# Reshaping an antibody against a CAP domain protein

The target was a CAP domain-containing protein from Cytophagales: MKKNIIVLLLTVTVFSCDKNDDPQPSTVEDEVLSLINDHRRSLGLANLELNTVIMEEARAHSCQMAEGSVPFGHQGFGDRVKRINEKIDGGASAENVANGYPTPQSVVAGWLNSSGHKKNIEGNYNLTGIGICKKENGTLYYTQIFIKK

The starting antibody Fv: VH: DVQLQESGPSLVKPSQTLSLTCSVTGDSVTKGEWSWIRKFPGNRLEYMGYVGDSGNTYYNPSLKSRISITRDTSKNQYYLDLNSVTTEDTATYYCANDGLEYWGQGTLVTVSA VL: DIVLTQSPATLSVTPGNSVSLSCRASQSVKYFLHWYQQKSHESPRLLIKAVLVRASGIPSRFSGSGSGTDFTLSINSVETEDFGMYFCQQSRKKPYTFGGGTKLEIK

Backbone model:
Amino acid sequence: MKKNIIVLLLTVTVFSCDKNDDPQPSTVEDEVLSLINDHRRSLGLANLELNTVIMEEARAHSCQMAEGSVPFGHQGFGDRVKRINEKIDGGASAENVANGYPTPQSVVAGWLNSSGHKKNIEGNYNLTGIGICKKENGTLYYTQIFIKK
Amino acid sequence: DVQLQESGPSLVKPSQTLSLTCSVTGDSVTKGEWSWIRKFPGNRLEYMGYVGDSGNTYYNPSLKSRISITRDTSKNQYYLDLNSVTTEDTATYYCANDGLEYWGQGTLVTVSA
Amino acid sequence: DIVLTQSPATLSVTPGNSVSLSCRASQSVKYFLHWYQQKSHESPRLLIKAVLVRASGIPSRFSGSGSGTDFTLSINSVETEDFGMYFCQQSRKKPYTFGGGTKLEIK
């Protein structure tokens, strides 16, 4: 069984419920996206734009993996995309997951050292969301979902 | 679990083609990048190249005119051909999976007259 | 090509003591730096990926640190099974390159 390996990062997303009610990415989720977009720009590709609907689905999956209610991997991906598309009406989609990486820099390097994850990062998408959740033992779980709208 | 096993001749004469096979179990060569690496006497490692999931290849520029990496998806194998060898190509040759996470046990190839 | 320089070339240690192995890159490889162990008559074994992350089955006495151009593999309380060669490898730019190795041997 192939494994993306363990490190935990606490990401507590602080939601503001004032007049700008969209959930906000955590500092760590922002940094992962920034590093992904740095990589894309180095290849002449357009930045991926954060979409909060996608981010919420990514977080939910990361938390389900962290609490053990779904296995580490892509189980339920079709349903996640279906729910996203009820709001976004997107086309092509992809998903990267990881666990055990302690920093944004390490998870992005890990994904880019895997040809399948790298292809998703470099793919013809324009919207993304990243969600991170910490397991009780401290291990971080990461999900990134890519959509072409 | 992924396992890789190199096979081929242990002795090749100068100017000939070195041909090796990597047999893969526990994963499919149709997915990911499948690499060849060699280790020279004196412990210097050199990344040689890969064949990817669409049959696309990458070759180290130092070897580009001499190297070919191909695959046979029905046998779940991939291959190294290194043309026009010299004694400087004497090395232990390894195959490795995507990300160089798992390596074969290696095969020593000696190039000698 | 990115050159990785490992030091020392040989490191003698009594089991139970801790050691640090250095890898320096000729240009930044960011976090695209990995560590391998190779014991006599064995294939290379991935120890640490992306500077910080132990590969599956690797004991916690192994850890990695650094970024950019300066990297360290640490082995806390060396065990007799740890003797052998250690290589760093970068995957930031093709061709991927390896360091020249550090031999860890019994003192």

All structures and binding outcomes here were computed, and none has been measured.

## Step 1: Light-chain CDR1 and CDR3

The first variant replaced V with I at position L:29, F with L at L:32, K with D at L:93 and P with T at L:95. (H: and L: mark the antibody chains, target residues have no prefix, and each chain is numbered sequentially.) Predicted affinity fell far below that of the parent sequence, the best design up to that point.

L:F32 had rested against A109 and L112 on a target helix. Leucine reached only A109, and L:A50 lost touch with S106. Looser packing may have hurt, though the other replacements, none in steady contact, could also have contributed.

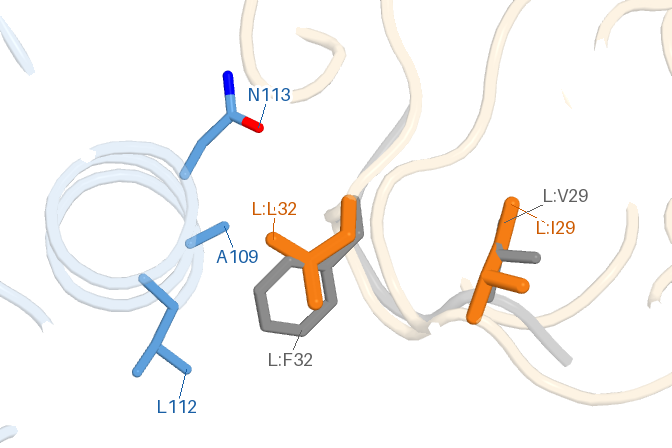
F to L at L:32 and V to I at L:29 with A109, L112 and N113, showing old side chains in gray, new ones in orange and target residues in blue. The close-ups each come from a single predicted structure, whose polar contacts are dashed; some don't hold up in repeat predictions, and the text doesn't count them.

## Step 2: Positions facing Q105 and N113

Next came Y to Q at L:31, H to D at L:34 and S to L at L:91. This variant was predicted to bind far more weakly than the parent.

L:Y31 had packed against Q105, while L:H34 touched N113 and L:S91 hydrogen-bonded to it. No reliable bound arrangement emerged for the variant, but leucine's side chain could not have supplied serine's hydrogen bond.

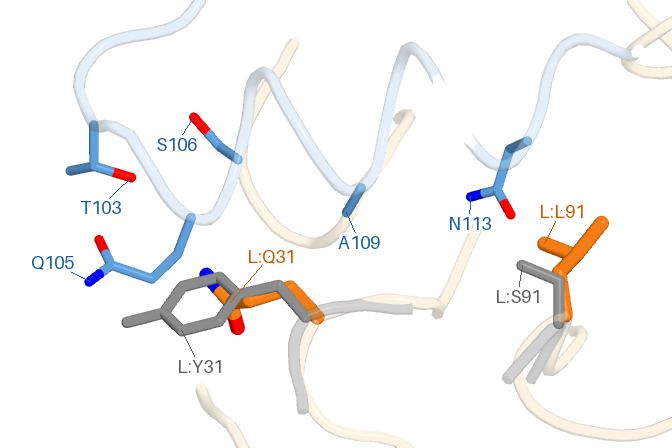
Y to Q at L:31 and S to L at L:91, with T103, Q105, S106, A109 and N113.

## Step 3: Charged residues on both chains

After E to Q at H:33, E to D at H:101, K to S at L:49 and R to N at L:54, binding was expected to be much worse than the parent's.

H:E33 had lain against S115 and the framework residue L:K49 had grazed Y101, while the others made no lasting contact. Three charges disappeared together and the modelled complex was uncertain, leaving the cause open.

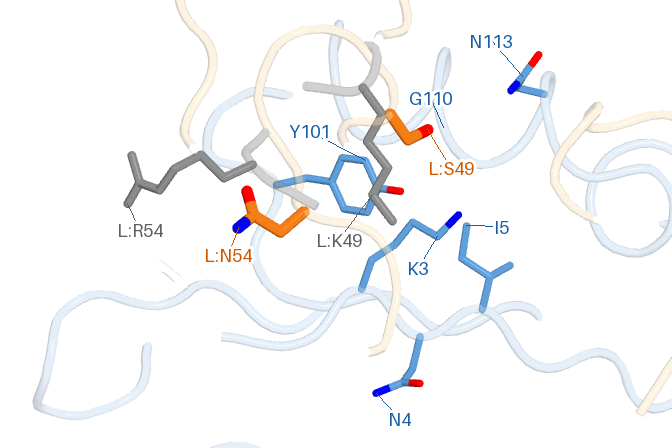
K to S at L:49 and R to N at L:54, with K3, N4, I5, Y101, G110 and N113.

## Step 4: Across the light-chain loops

Relative to the parent, Y to F at L:31, L to Q at L:52 and S to N at L:91 lowered predicted affinity.

Each new residue kept its partner: L:F31 packed on Q105, L:Q52 on P102, and L:N91 hydrogen-bonded to N113. The contacts therefore did not explain the decline.

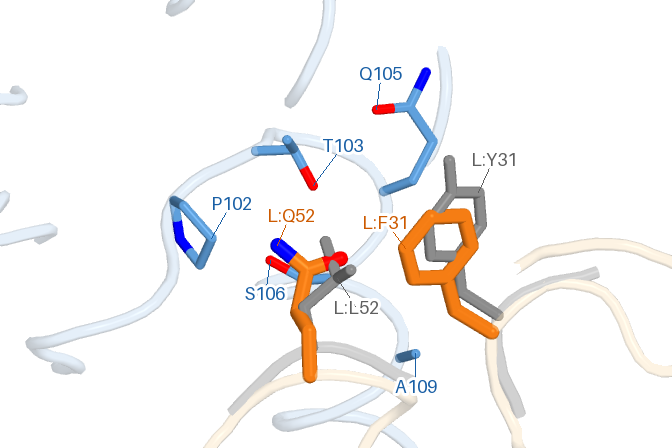
Y to F at L:31 and L to Q at L:52, with P102, T103, Q105, S106 and A109.

## Step 5: A glutamate in each CDR2

The antibody received S to E at H:54 and L to E at L:52, and its computed affinity rose.

Leucine at L:52 had touched only P102, in a target loop. Glutamate kept that contact, reached S106 and hydrogen-bonded to T103, plausibly because its carboxylate suited this hydroxyl-bearing patch. Position H:54 made no steady contact either way, though its share was not isolated. Both replacements entered the parent sequence.

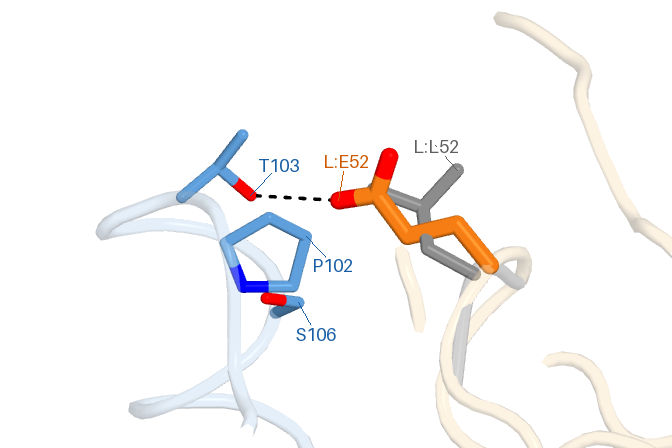
L to E at L:52, with P102, T103 and S106.

## Step 6: Four hydrophobic replacements

With Y to F at H:58, V to I at L:29, F to L at L:32 and E to L at L:52, modelled affinity dropped sharply from the new parent's.

L:L52 touched P102, T103 and S106 but lost the hydrogen bond, a possible cause. Elsewhere contacts grew: L:L32 reached A109, L112 and N113, L:H34 hydrogen-bonded to N113, and L:A50 met A109. Positions H:58 and L:29 stayed out of contact. More touching had not meant better predicted binding.

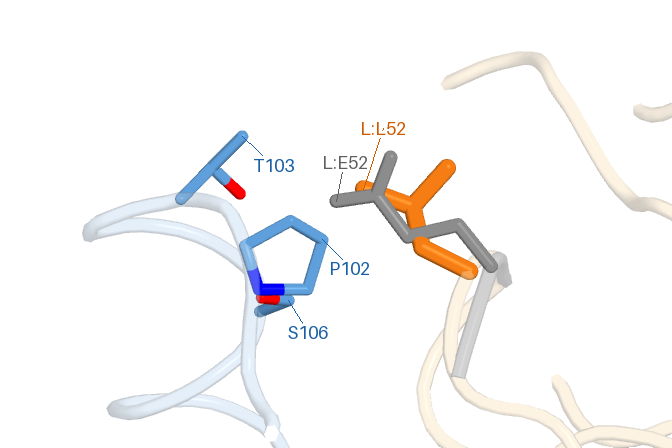
E to L at L:52, with P102, T103 and S106.

## Step 7: Exchanging aromatic and aliphatic groups

This step combined Y to F at H:58, L to F at H:100 and F to I at L:32. The variant was predicted to bind about as strongly as the parent.

Isoleucine preserved the packing on A109 and L112, suggesting that this nonpolar patch did not need an aromatic ring. L:H34 gained a hydrogen bond to N113 and L:A50 reached A109, while neither heavy-chain position engaged the target. The parent was retained.

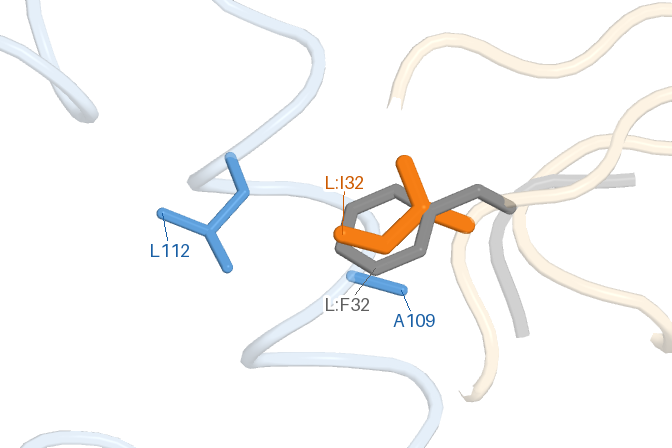
F to I at L:32, with A109 and L112.

## Step 8: Positions H:100 and L:32

Following just L to F at H:100 and F to I at L:32, the target was expected to be bound about as well as by the parent.

The contacts matched step 7, so the hydroxyl of H:Y58 apparently mattered little. Again nothing was carried forward.

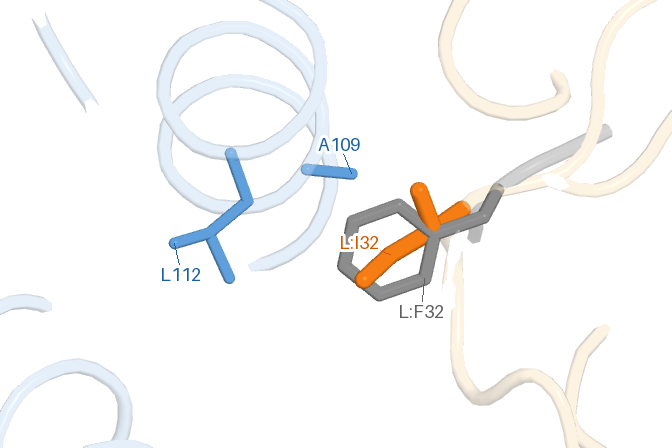
F to I at L:32, with A109 and L112.

## Step 9: Heavy-chain CDR3 and two light-chain positions

Against the parent, D to G at H:98, G to M at H:99, Y to A at L:31 and K to R at L:49 greatly reduced predicted affinity.

H:D98 had hydrogen-bonded to S115, including its backbone, and L:Y31 had covered Q105 and S106. Glycine and alanine removed most of that chemistry. H:G99 and L:K49 had only brushed N113 and Y101, respectively. The variant could not be placed with confidence.

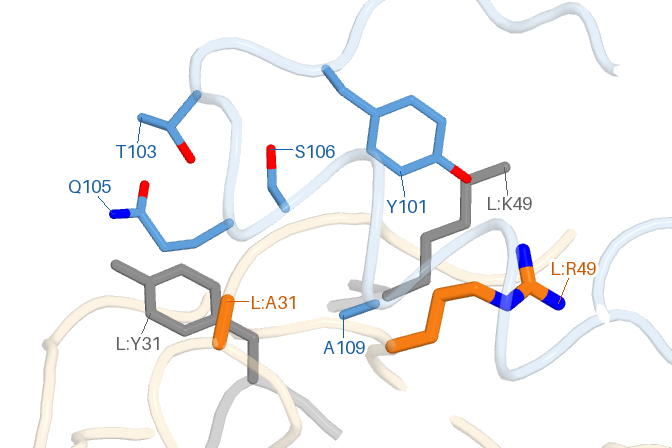
Y to A at L:31 and K to R at L:49, with Y101, T103, Q105, S106 and A109.

## Step 10: Beside the target helix

The next replacements were G to L at H:99, F to L at L:32 and A to K at L:50, and computed affinity fell steeply.

No dependable complex emerged. H:G99 had sat near N113 and L:A50 against S106, so larger side chains may have crowded the helix. Leucine at L:32, facing A109 and L112 in the parent's arrangement, had now featured in three large losses, though never alone.

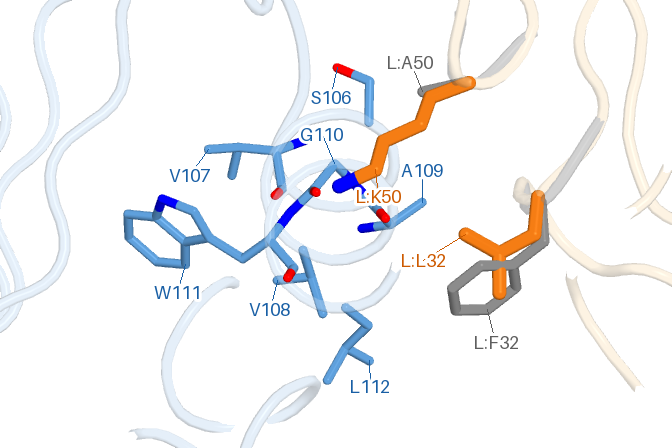
A to K at L:50 and F to L at L:32, laid onto the earlier design's pose, with target residues S106 through L112.

## Step 11: Positions H:98, L:31 and L:49

With D to L at H:98, Y to E at L:31 and K to A at L:49, predicted affinity declined far below the parent's.

Leucine could not reproduce aspartate's hydrogen bonding to S115, and glutamate lacked the ring that had met Q105 and S106. Alanine also shortened the side chain near Y101. These were only possible causes, since the binding mode was unresolved.

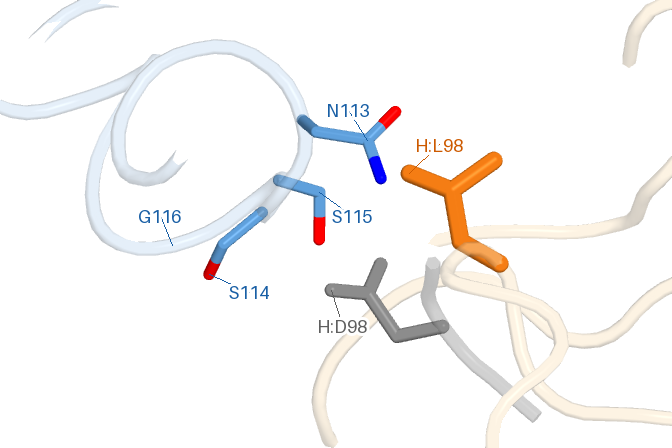
D to L at H:98, laid onto the earlier design's pose, with N113, S114, S115 and G116.

## Step 12: Heavy-chain CDR3 and light-chain CDR2

This variant carried D to S at H:98, E to K at L:52 and V to T at L:53. It was predicted to bind much more weakly than the parent.

Serine offered S115 a shorter, uncharged partner, lysine reversed the charge beside T103, and threonine added polarity where valine had packed on Y101. Without a trustworthy pose, their effects could not be separated.

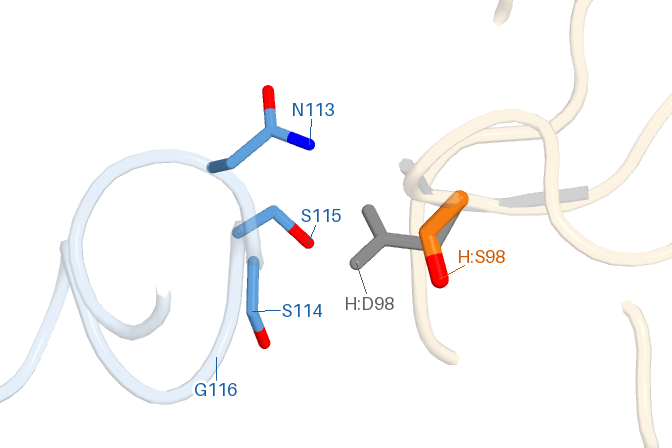
D to S at H:98, laid onto the earlier design's pose, with N113, S114, S115 and G116.

## Step 13: Position 29 in both chains

After V to I at both H:29 and L:29, expected binding roughly matched the parent's.

Neither position held a target contact before or after, and the parent stayed. This tolerance suggested that L:I29 was not the main problem in steps 1 and 6.

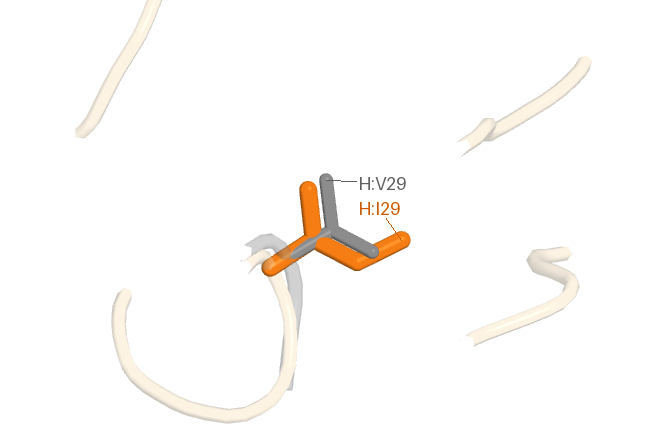
V to I at H:29, with no target residue close enough to draw.

## Step 14: Both CDR1 loops and light-chain CDR3

Together, V to I at H:29, K to S at H:31, F to I at L:32 and K to G at L:93 raised predicted affinity over the parent's.

L:I32 kept the packing on A109 and L112, and L:A50 gained A109. The other replaced positions had no steady contacts. Since both isoleucines had appeared in neutral variants, removing the lysines may have helped indirectly, though the contacts did not show how. All four were carried forward.

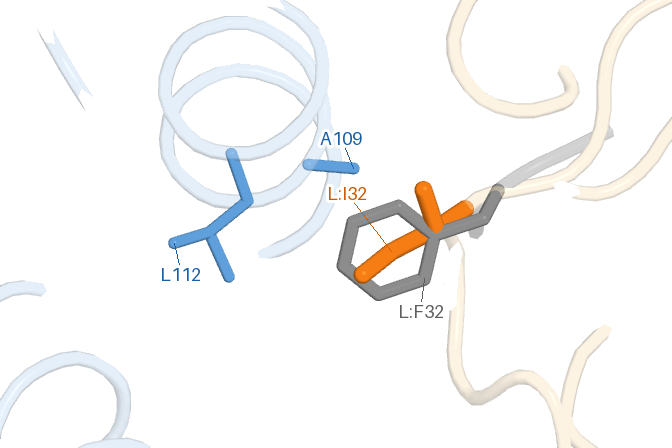
F to I at L:32, with A109 and L112.

## Step 15: Large side chains on both chains

The antibody next took E to Y at H:33, G to R at H:99, K to Y at L:30 and Y to F at L:31, and its modelled affinity fell heavily.

H:Y33 touched G116 as well as S115, and L:Y30 met L35 where lysine had skimmed D38. However, H:R99 packed on S114 in place of glycine's backbone hydrogen bond to N113, and L:F31 kept Q105 but lost S106. The salt bridge to K119 passed from H:D53 to H:E54, L:A50 left A109, and L:E52 left P102. The added bulk may have shifted the whole interface.

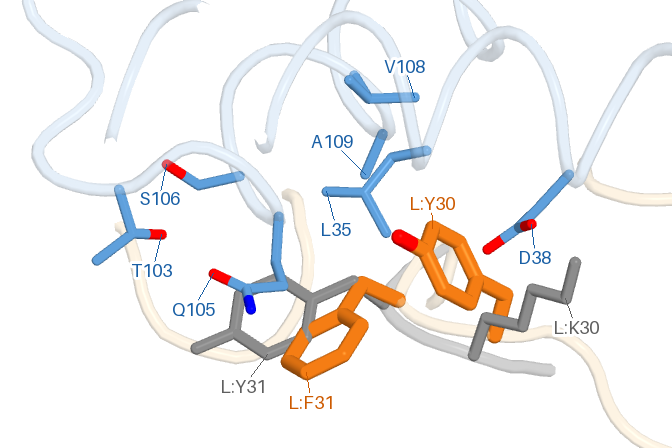
Y to F at L:31 and K to Y at L:30, with L35, D38, T103, Q105, S106, V108 and A109.

## Step 16: Heavy-chain CDR2 and light-chain CDR1

With T to P at H:57, K to T at L:30 and H to Q at L:34, predicted affinity improved over the parent's.

L:H34 had packed against N113 and hydrogen-bonded to it, whereas glutamine only grazed it. L:T30 gave up lysine's faint contact with D38, L:A50 lost A109, and H:57 remained out of contact. The contacts did not account for the gain. All three replacements were kept.

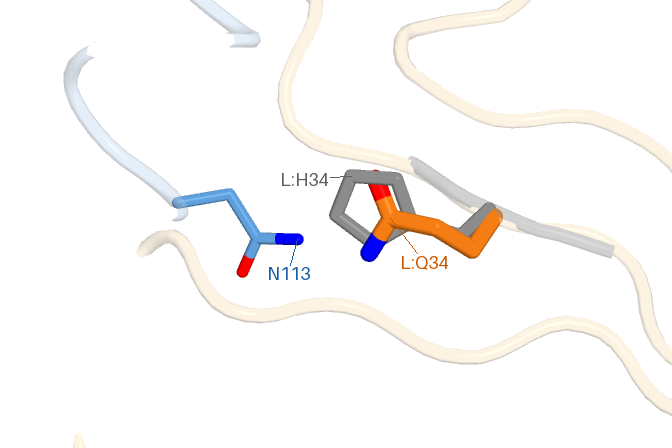
H to Q at L:34, with N113.

## What the predictions favor

The best design combined steps 5, 14 and 16, with a confidently modelled interface and far better predicted binding than the start: VH: DVQLQESGPSLVKPSQTLSLTCSVTGDSITSGEWSWIRKFPGNRLEYMGYVGDEGNPYYNPSLKSRISITRDTSKNQYYLDLNSVTTEDTATYYCANDGLEYWGQGTLVTVSA VL: DIVLTQSPATLSVTPGNSVSLSCRASQSVTYILQWYQQKSHESPRLLIKAVEVRASGIPSRFSGSGSGTDFTLSINSVETEDFGMYFCQQSRGKPYTFGGGTKLEIK

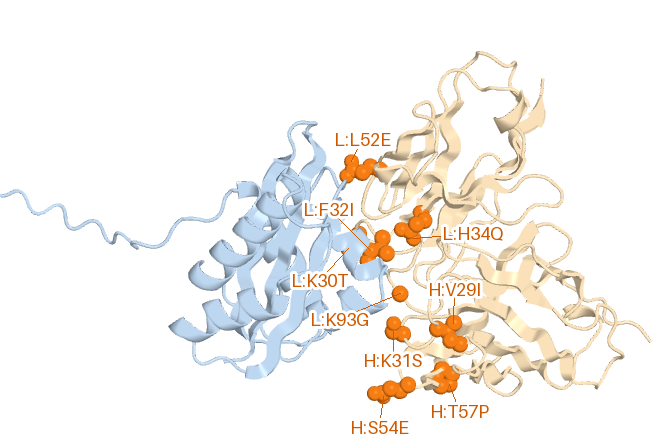
The final complex, with the target in pale blue, the antibody in pale orange and side chains that differ from the start as orange spheres.

The light chain covered the helix from Q105 to N113 and the loop before it. There the predictions favored glutamate at L:52, hydrogen-bonding to T103, and isoleucine or phenylalanine at L:32, against A109 and L112. The best design also retained tyrosine at L:31 on Q105 and S106, a small L:A50 against S106, nonpolar L:V53 on Y101, and L:S91 hydrogen-bonded to N113.

On the heavy chain, they favored keeping H:D98 hydrogen-bonded to S115, H:E33 packed beside it and glycine at H:99, while H:D53 supplied the negative partner for K119.

They argued against leucine at L:32, bulk at H:99, and replacing H:D98, L:Y31, L:K49 or L:S91. Every such variant lost predicted affinity, although each carried other replacements too, so these preferences remain inferences.